# Mutating a minibinder against ThiS

The last residue of ThiS is a glycine, whose carboxyl group carries sulfur for thiamine biosynthesis. Our target is ThiS from Streptomyces, and its glycine-tipped tail borders the site addressed by an 85-residue minibinder. Every structure and binding outcome here comes from computation, and none is measured.

Target sequence: MKLHFTGTLQRFVDFDPVLTLPAGTLAETLRRAEERYPRLRPVLRDNGGRLRRTHRVVLNGELLASPDDDLMLRDGDTVEILTAIAGG

Starting binder: DPRVARLAGELETATIEMEDAIANGEGKNPPLVEFTLLNFDVLINNFERLAKRVRSKGDRETLRALKAEAKRLRSEFKRYVAAPQ

Predicted complex (target, then binder):
Amino acid sequence: MKLHFTGTLQRFVDFDPVLTLPAGTLAETLRRAEERYPRLRPVLRDNGGRLRRTHRVVLNGELLASPDDDLMLRDGDTVEILTAIAGG
Amino acid sequence: DPRVARLAGELETATIEMEDAIANGEGKNPPLVEFTLLNFDVLINNFERLAKRVRSKGDRETLRALKAEAKRLRSEFKRYVAAPQ
Repeated sequence: MKLHFTGTLQRFVDFDPVLTLPAGTLAETLRRAEERYPRLRPVLRDNGGRLRRTHRVVLNGELLASPDDDLMLRDGDTVEILTAIAGG
Repeated sequence: DPRVARLAGELETATIEMEDAIANGEGKNPPLVEFTLLNFDVLINNFERLAKRVRSKGDRETLRALKAEAKRLRSEFKRYVAAPQ
């Protein structure tokens, strides 16, 4: 599957345009990204391990209203994570 | 103008996340500090740019007030970060 970060989050993945990751749950996919980019962990999730409320998850072009950590992703999926604070 | 309401909502979101980070004892974690300051910087710039583009005097005054509030919050957060633990 493909995972990419946009907006103010790009800095915390060193402006990597897209990560190719194994399919799995949303939580597992984010954890793999955080292993690669450790600075991402504190900006992405709070102390309780939950995605911060500022962030939005777009799955295959569809904004998810309430993304679940257990959401199963497939090899062909594209996920975008962005913060609601847009860069213009 | 819907852009004014959107940017006001974004400032509220940034403020809540900053306050939550402080309350949870994470407010001085360096990557989160950088993220928080970056979000305020983006908002300050967007308030300024939009204030130059809107035609309504009331909208310009609202955007300038939002910019001032964002600058105030950014300064308060910087002082919080600089304070001893």

The binder meets the target with two helices and the loop between them. Each variant is built on, and compared with, the best design so far, called the template.

## Glu17Lys and Glu34Phe

Where does the variant with Glu17Lys and Glu34Phe stand relative to the template?

Result: Far behind in predicted binding, so the template stays.

Glu17, in the binder's first helix, forms a salt bridge with the target's Arg52 and hydrogen-bonds to its Arg53 backbone. Glu34, in the second helix, pairs with the target's Arg11 and Arg39. The variant cannot be placed reliably on the target. Removing two negative charges and adding a positive one plausibly suits this arginine-rich surface poorly, but either mutation could be responsible.

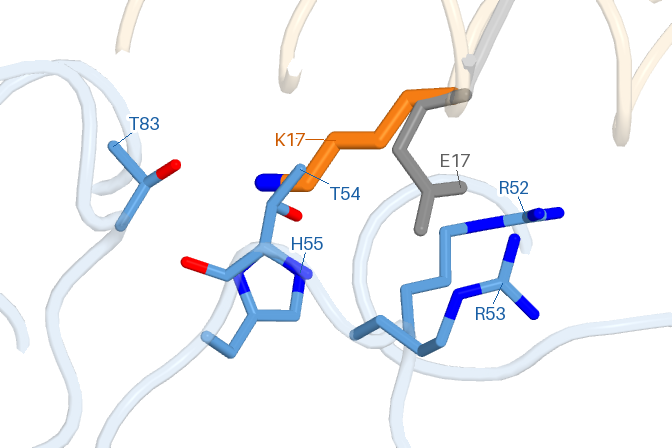
Glu17Lys laid onto the template's pose near the target's Arg52, Arg53 and Thr54, with the old side chain gray, the new one orange and target residues blue. In every panel, a dashed line is a polar contact in that particular model; a bond that most other predictions lack is treated as absent in the text.

## Phe35Lys and Asn39Tyr

What is the call on Phe35Lys with Asn39Tyr: keep, cut or indifferent?

Result: Cut; predicted binding worsens sharply.

Both positions lie in the second helix. Phe35 nestles among the target's Thr8, Leu9, Phe12, Val43 and His55, while Asn39 hydrogen-bonds to the target's Thr8 and rests against its Ile85. No dependable bound arrangement emerges for the variant. Lysine would put a charge in a largely nonpolar pocket, and tyrosine may be too bulky to replace asparagine, though the two effects cannot be separated.

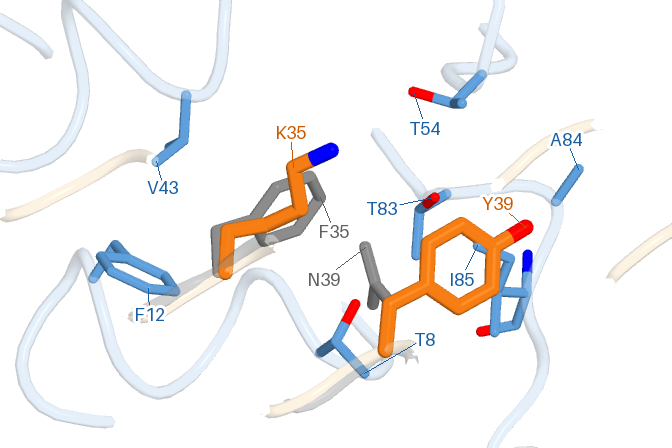
Phe35Lys and Asn39Tyr laid onto the template's pose near the target's Thr8, Phe12, Val43 and Ile85.

## Ile16Asp

Does Ile16Asp strengthen binding?

Result: No, predicted binding stays about the same, and the template is unchanged.

Ile16, in the first helix, only grazes the target's Arg53, and aspartate does likewise. An opposite charge nearby apparently earns little when no salt bridge forms.

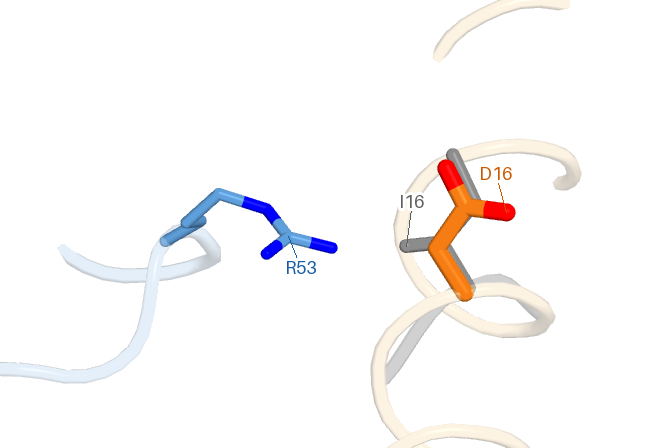
Ile16Asp beside the target's Arg53.

## Glu26Arg

After Glu26Arg, how well does the binder bind?

Result: About as well as before, by prediction, so the mutation is not adopted.

Glu26, in the connecting loop, pairs with the target's Arg52 and lies against its Asn47. Arginine keeps the Asn47 contact and hydrogen-bonds to the target's Arg45 backbone, but brings like charge close to Arg52. The binder's Asp20 also loses its salt bridge with the target's Arg53. The new hydrogen bond may compensate, or these salt bridges may simply contribute little.

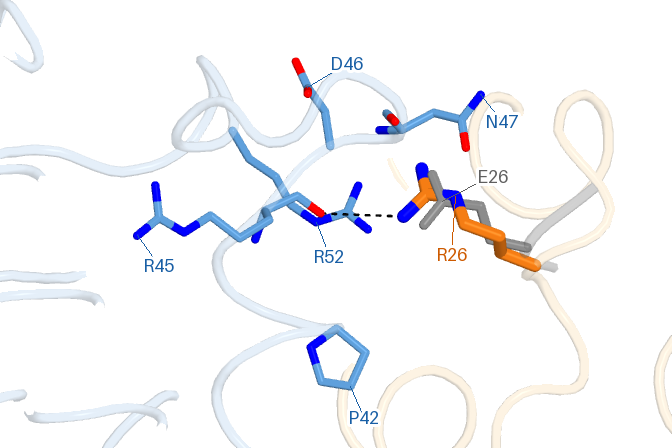
Glu26Arg among the target's Arg45, Asn47 and Arg52.

## Val42Ile

Is Val42Ile any cause for concern about binding?

Result: No, it is predicted to enhance binding, and the variant becomes the template.

Val42, in the second helix, only skims the target's Thr8 and tail. Isoleucine, longer by one carbon, settles against the tail's Ile85 and Gly87. That closer fit may explain the gain in this setting, although contacts slip elsewhere, including that of the binder's Phe35 with the target's Leu9.

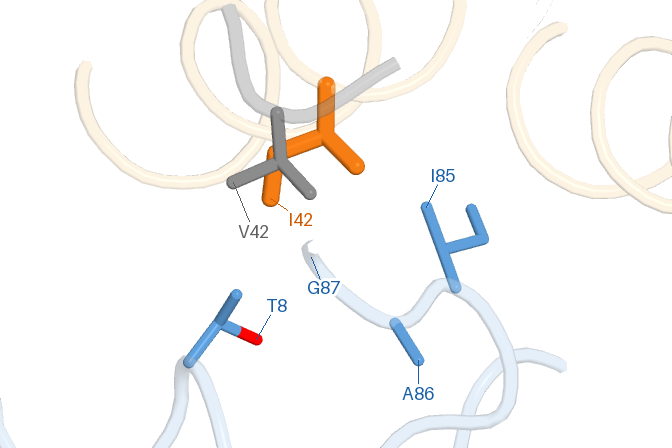
Val42Ile beside the target's Thr8, Ile85, Ala86 and Gly87.

## Leu32His

How does the Leu32His variant compare with the template?

Result: It falls far behind in predicted binding and is dropped.

Leu32, early in the second helix, leans on the target's Arg52. Histidine makes only glancing contact with the target's Pro42, Val43 and Arg52, and the binder's Glu26 loses its salt bridge to Arg52. A rigid ring may fit this space badly, giving up leucine's packing without supplying a replacement.

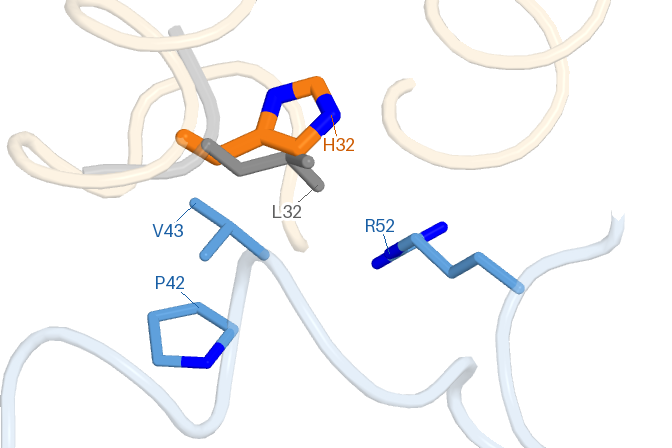
Leu32His near the target's Pro42, Val43 and Arg52.

## Pro31Lys

Should Pro31Lys be kept, cut or met with indifference?

Result: Cut; binding is predicted to be much worse.

Pro31, near the start of the second helix, fits against the target's Phe12, Arg39 and Pro42. With lysine, the complex has no trustworthy predicted arrangement. Proline's compact ring probably both fills this spot and steadies the start of the helix, whereas lysine is long, flexible and charged like the nearby Arg39.

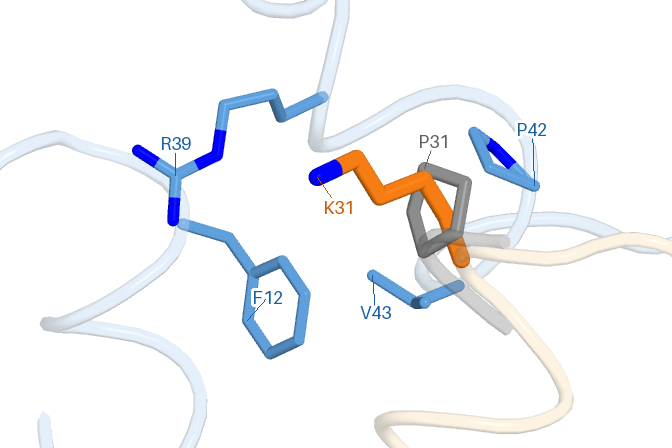
Pro31Lys near the target's Phe12, Arg39, Pro42 and Val43.

## Glu17Ile

Does Glu17Ile make binding stronger?

Result: Yes, predicted binding strengthens, and this variant is the new template.

In the outgoing template, Glu17 of the first helix forms salt bridges with the target's Arg52 and Arg53. Isoleucine gives these up and packs against the target's Thr54. Its neighbors adjust: the binder's Ile16 reaches Thr54 too, Thr13 meets the target's Ile85, and Glu10 hydrogen-bonds to the target's Ala86 backbone. Nonpolar packing seems worth more here than charge pairing, perhaps because exposed salt bridges compete with water.

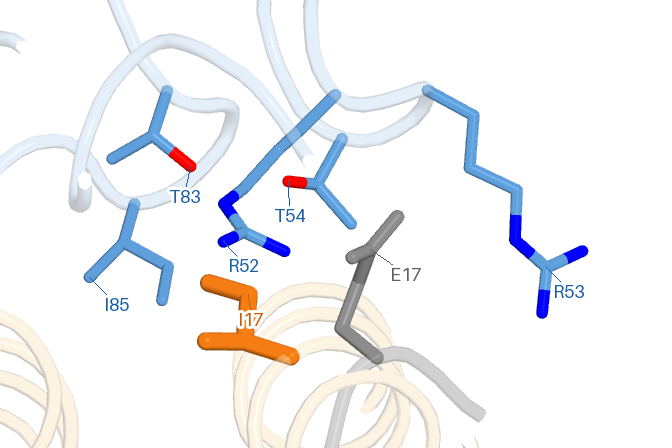
Glu17Ile near the target's Arg52, Arg53 and Thr54.

## Leu32His in the Ile17 template

With Ile17 in place, how well does the binder bind after Leu32His?

Result: Much less well than before, according to the prediction, so Leu32 stays.

Leucine's contact with the target's Arg52 again disappears, and histidine merely brushes the target's Pro42 and Val43. The same outcome in both templates suggests a local misfit in the second helix.

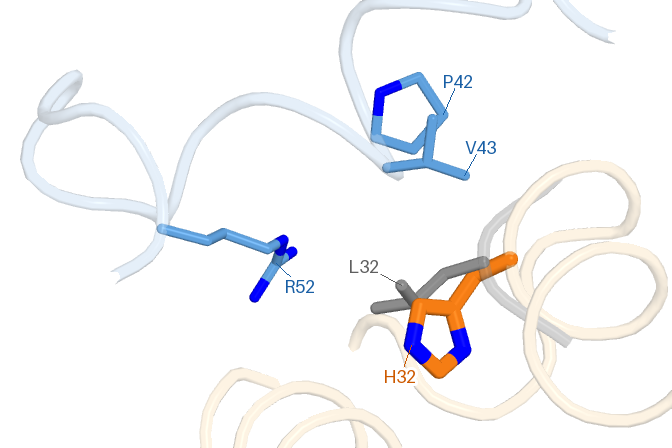
Leu32His beside the target's Pro42, Val43 and Arg52.

## Asp20Gln and Asn46Arg

Are Asp20Gln and Asn46Arg together any cause for concern?

Result: Yes, binding is predicted to worsen greatly, and neither is retained.

Asp20, in the first helix, has a salt bridge with the target's Arg53 that neutral glutamine cannot make. Position 46, in the second helix, hardly reaches the target's tail as either asparagine or arginine. The shift toward positive charge may hurt against this basic site. However, the Glu26Arg variant loses the same bridge without a net penalty, so that loss alone is an uncertain explanation.

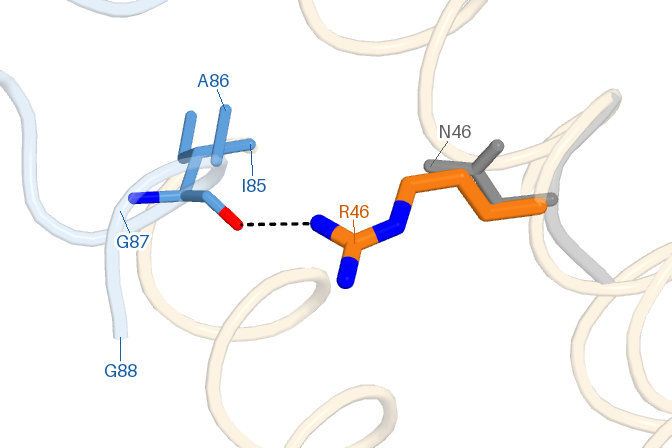
Asn46Arg beside the target's tail, from Ile85 to Gly88.

## Pro31Met

Where does Pro31Met stand relative to the template?

Result: Behind it in predicted binding, so Pro31 stays.

Methionine keeps proline's contacts with the target's Arg39 and Pro42, but the binder's loop residue Asn29 loses touch with Pro42. Since an uncharged replacement also falls short, proline's shape and backbone restraint probably matter at the head of this helix.

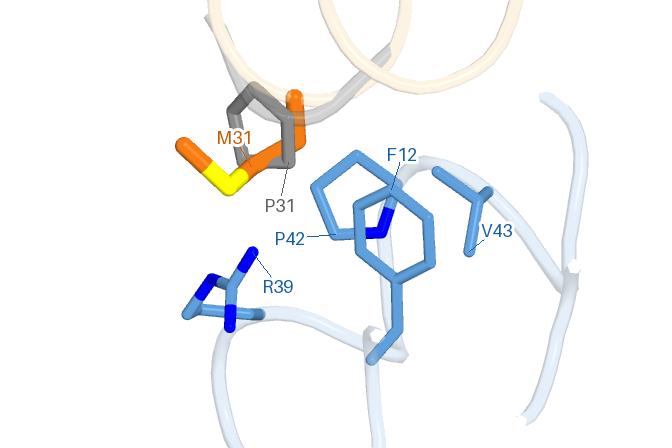
Pro31Met near the target's Phe12, Arg39 and Pro42.

## Asn46His

What is the call on Asn46His: keep, cut or indifferent?

Result: Indifferent; predicted binding is flat, and the template stands.

Asn46, in the second helix, hovers at the target's Gly87 and Gly88. Histidine packs against Gly87, and the binder's Leu43 meets the target's Ile85. Extra contact with a probably mobile tail seems to bring little reward.

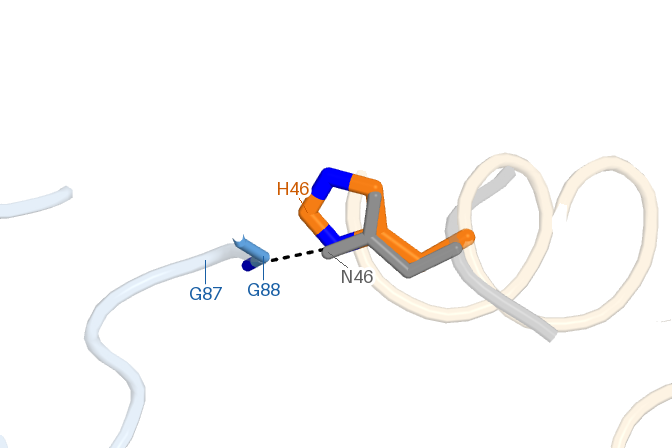
Asn46His beside the target's Gly87 and Gly88.

## Glu26Asn and Ile42Leu

Do Glu26Asn and Ile42Leu together strengthen binding?

Result: No, predicted binding is about the same, and neither is carried forward.

In the loop, asparagine forfeits Glu26's salt bridge with the target's Arg52 and only grazes its Asn47. In the second helix, leucine rests on the target's Gly87 just as isoleucine does. Both positions look tolerant, although opposing effects could cancel.

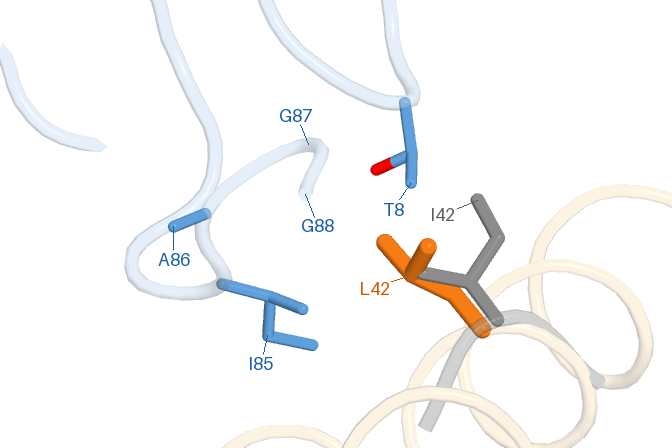
Ile42Leu near the target's Thr8, Ile85 and Gly87.

## Leu32Asn

After Leu32Asn, how well does the binder bind?

Result: It is expected to bind about as well as before, and the template keeps leucine.

Asparagine trades leucine's packing on the target's Arg52 for hydrogen bonds to Arg52 and to the target's Pro42 backbone. These plausibly make up the difference, as histidine's weak contacts do not. The binder's Glu26 loses its salt bridge here too, so that loss is unlikely to explain the histidine penalty alone.

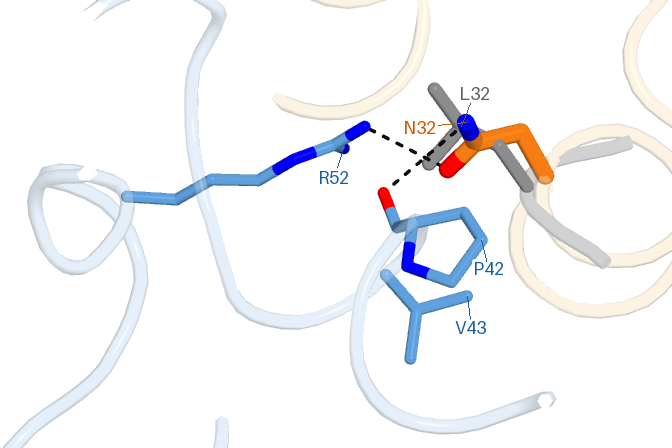
Leu32Asn near the target's Pro42, Val43 and Arg52.

## Thr36Val and Ile42Val

Should Thr36Val with Ile42Val raise any concern about binding?

Result: No, the pair is predicted to enhance it, and the variant becomes the template.

Both positions are in the second helix. Position 36 makes no lasting target contact with either side chain. Position 42 returns to its original valine and still rests on the target's Gly87, while the binder's Glu10 loses its hydrogen bond to the target's Ala86. These contacts do not explain the gain. Replacing threonine's hydroxyl with a methyl might improve the binder's own packing, but neither mutation is tested alone in this template.

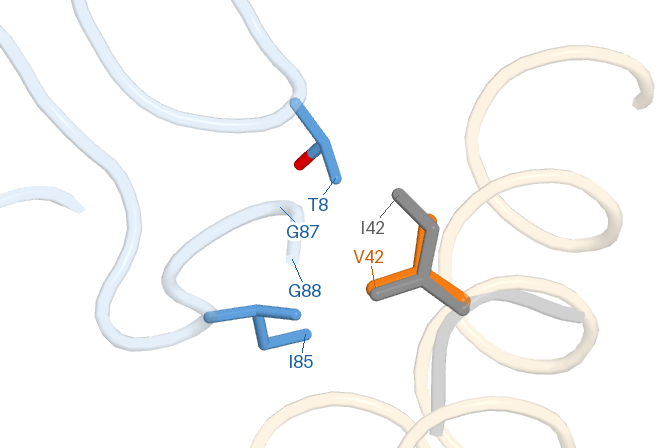
Ile42Val near the target's Thr8, Ile85 and Gly87.

## Leu38Phe

How does the Leu38Phe variant compare with the template?

Result: It trails in predicted binding and is set aside.

Leu38, in the second helix, lies against the target's Thr8 and Arg11, and phenylalanine touches the same residues. The contacts leave the loss unexplained, though a flat, larger ring may fit less comfortably.

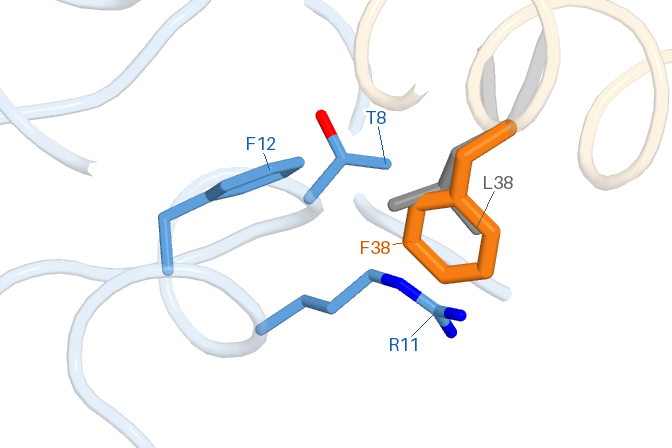
Leu38Phe beside the target's Thr8, Arg11 and Phe12.

## The final design

The best design overall is the Thr36Val and Ile42Val variant, predicted to bind far better than the starting binder, with a confidently modelled interface. Because position 42 reverts, it differs from the start only by Glu17Ile and Thr36Val.

Final binder: DPRVARLAGELETATIIMEDAIANGEGKNPPLVEFVLLNFDVLINNFERLAKRVRSKGDRETLRALKAEAKRLRSEFKRYVAAPQ

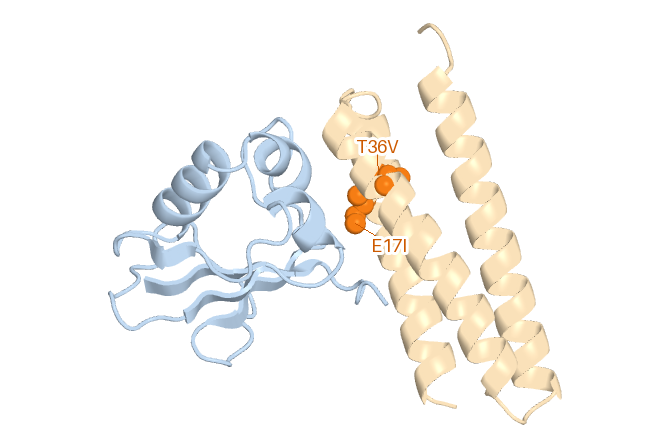
The final complex, with the target pale blue, the binder pale orange and the side chains that differ from the start as orange spheres.

## What ThiS wants from a binder

The predictions favor a nonpolar core with acidic residues at its edges. The binder's Phe35 fills the pocket around the target's Leu9, Phe12 and Val43, Asn39 hydrogen-bonds to the target's Thr8, and Glu34 and Asp20 pair with target arginines. These binder residues are changed only in double mutations, so their individual importance remains an inference.

Single mutations give firmer guidance. The predictions favor isoleucine over glutamate at binder position 17, against the target's Thr54, along with proline at 31 and leucine at 38. Position 32 takes either leucine for packing or asparagine for hydrogen bonding. Position 26 is permissive, and 42 accepts aliphatic side chains, with valine at both 36 and 42 in the best combination.

The predictions disfavor histidine at 32, lysine or methionine at 31, and phenylalanine at 38. Added positive charge also calls for caution, since every variant introducing lysine or arginine into a binder helix fares much worse, while arginine in the loop at 26 is tolerated.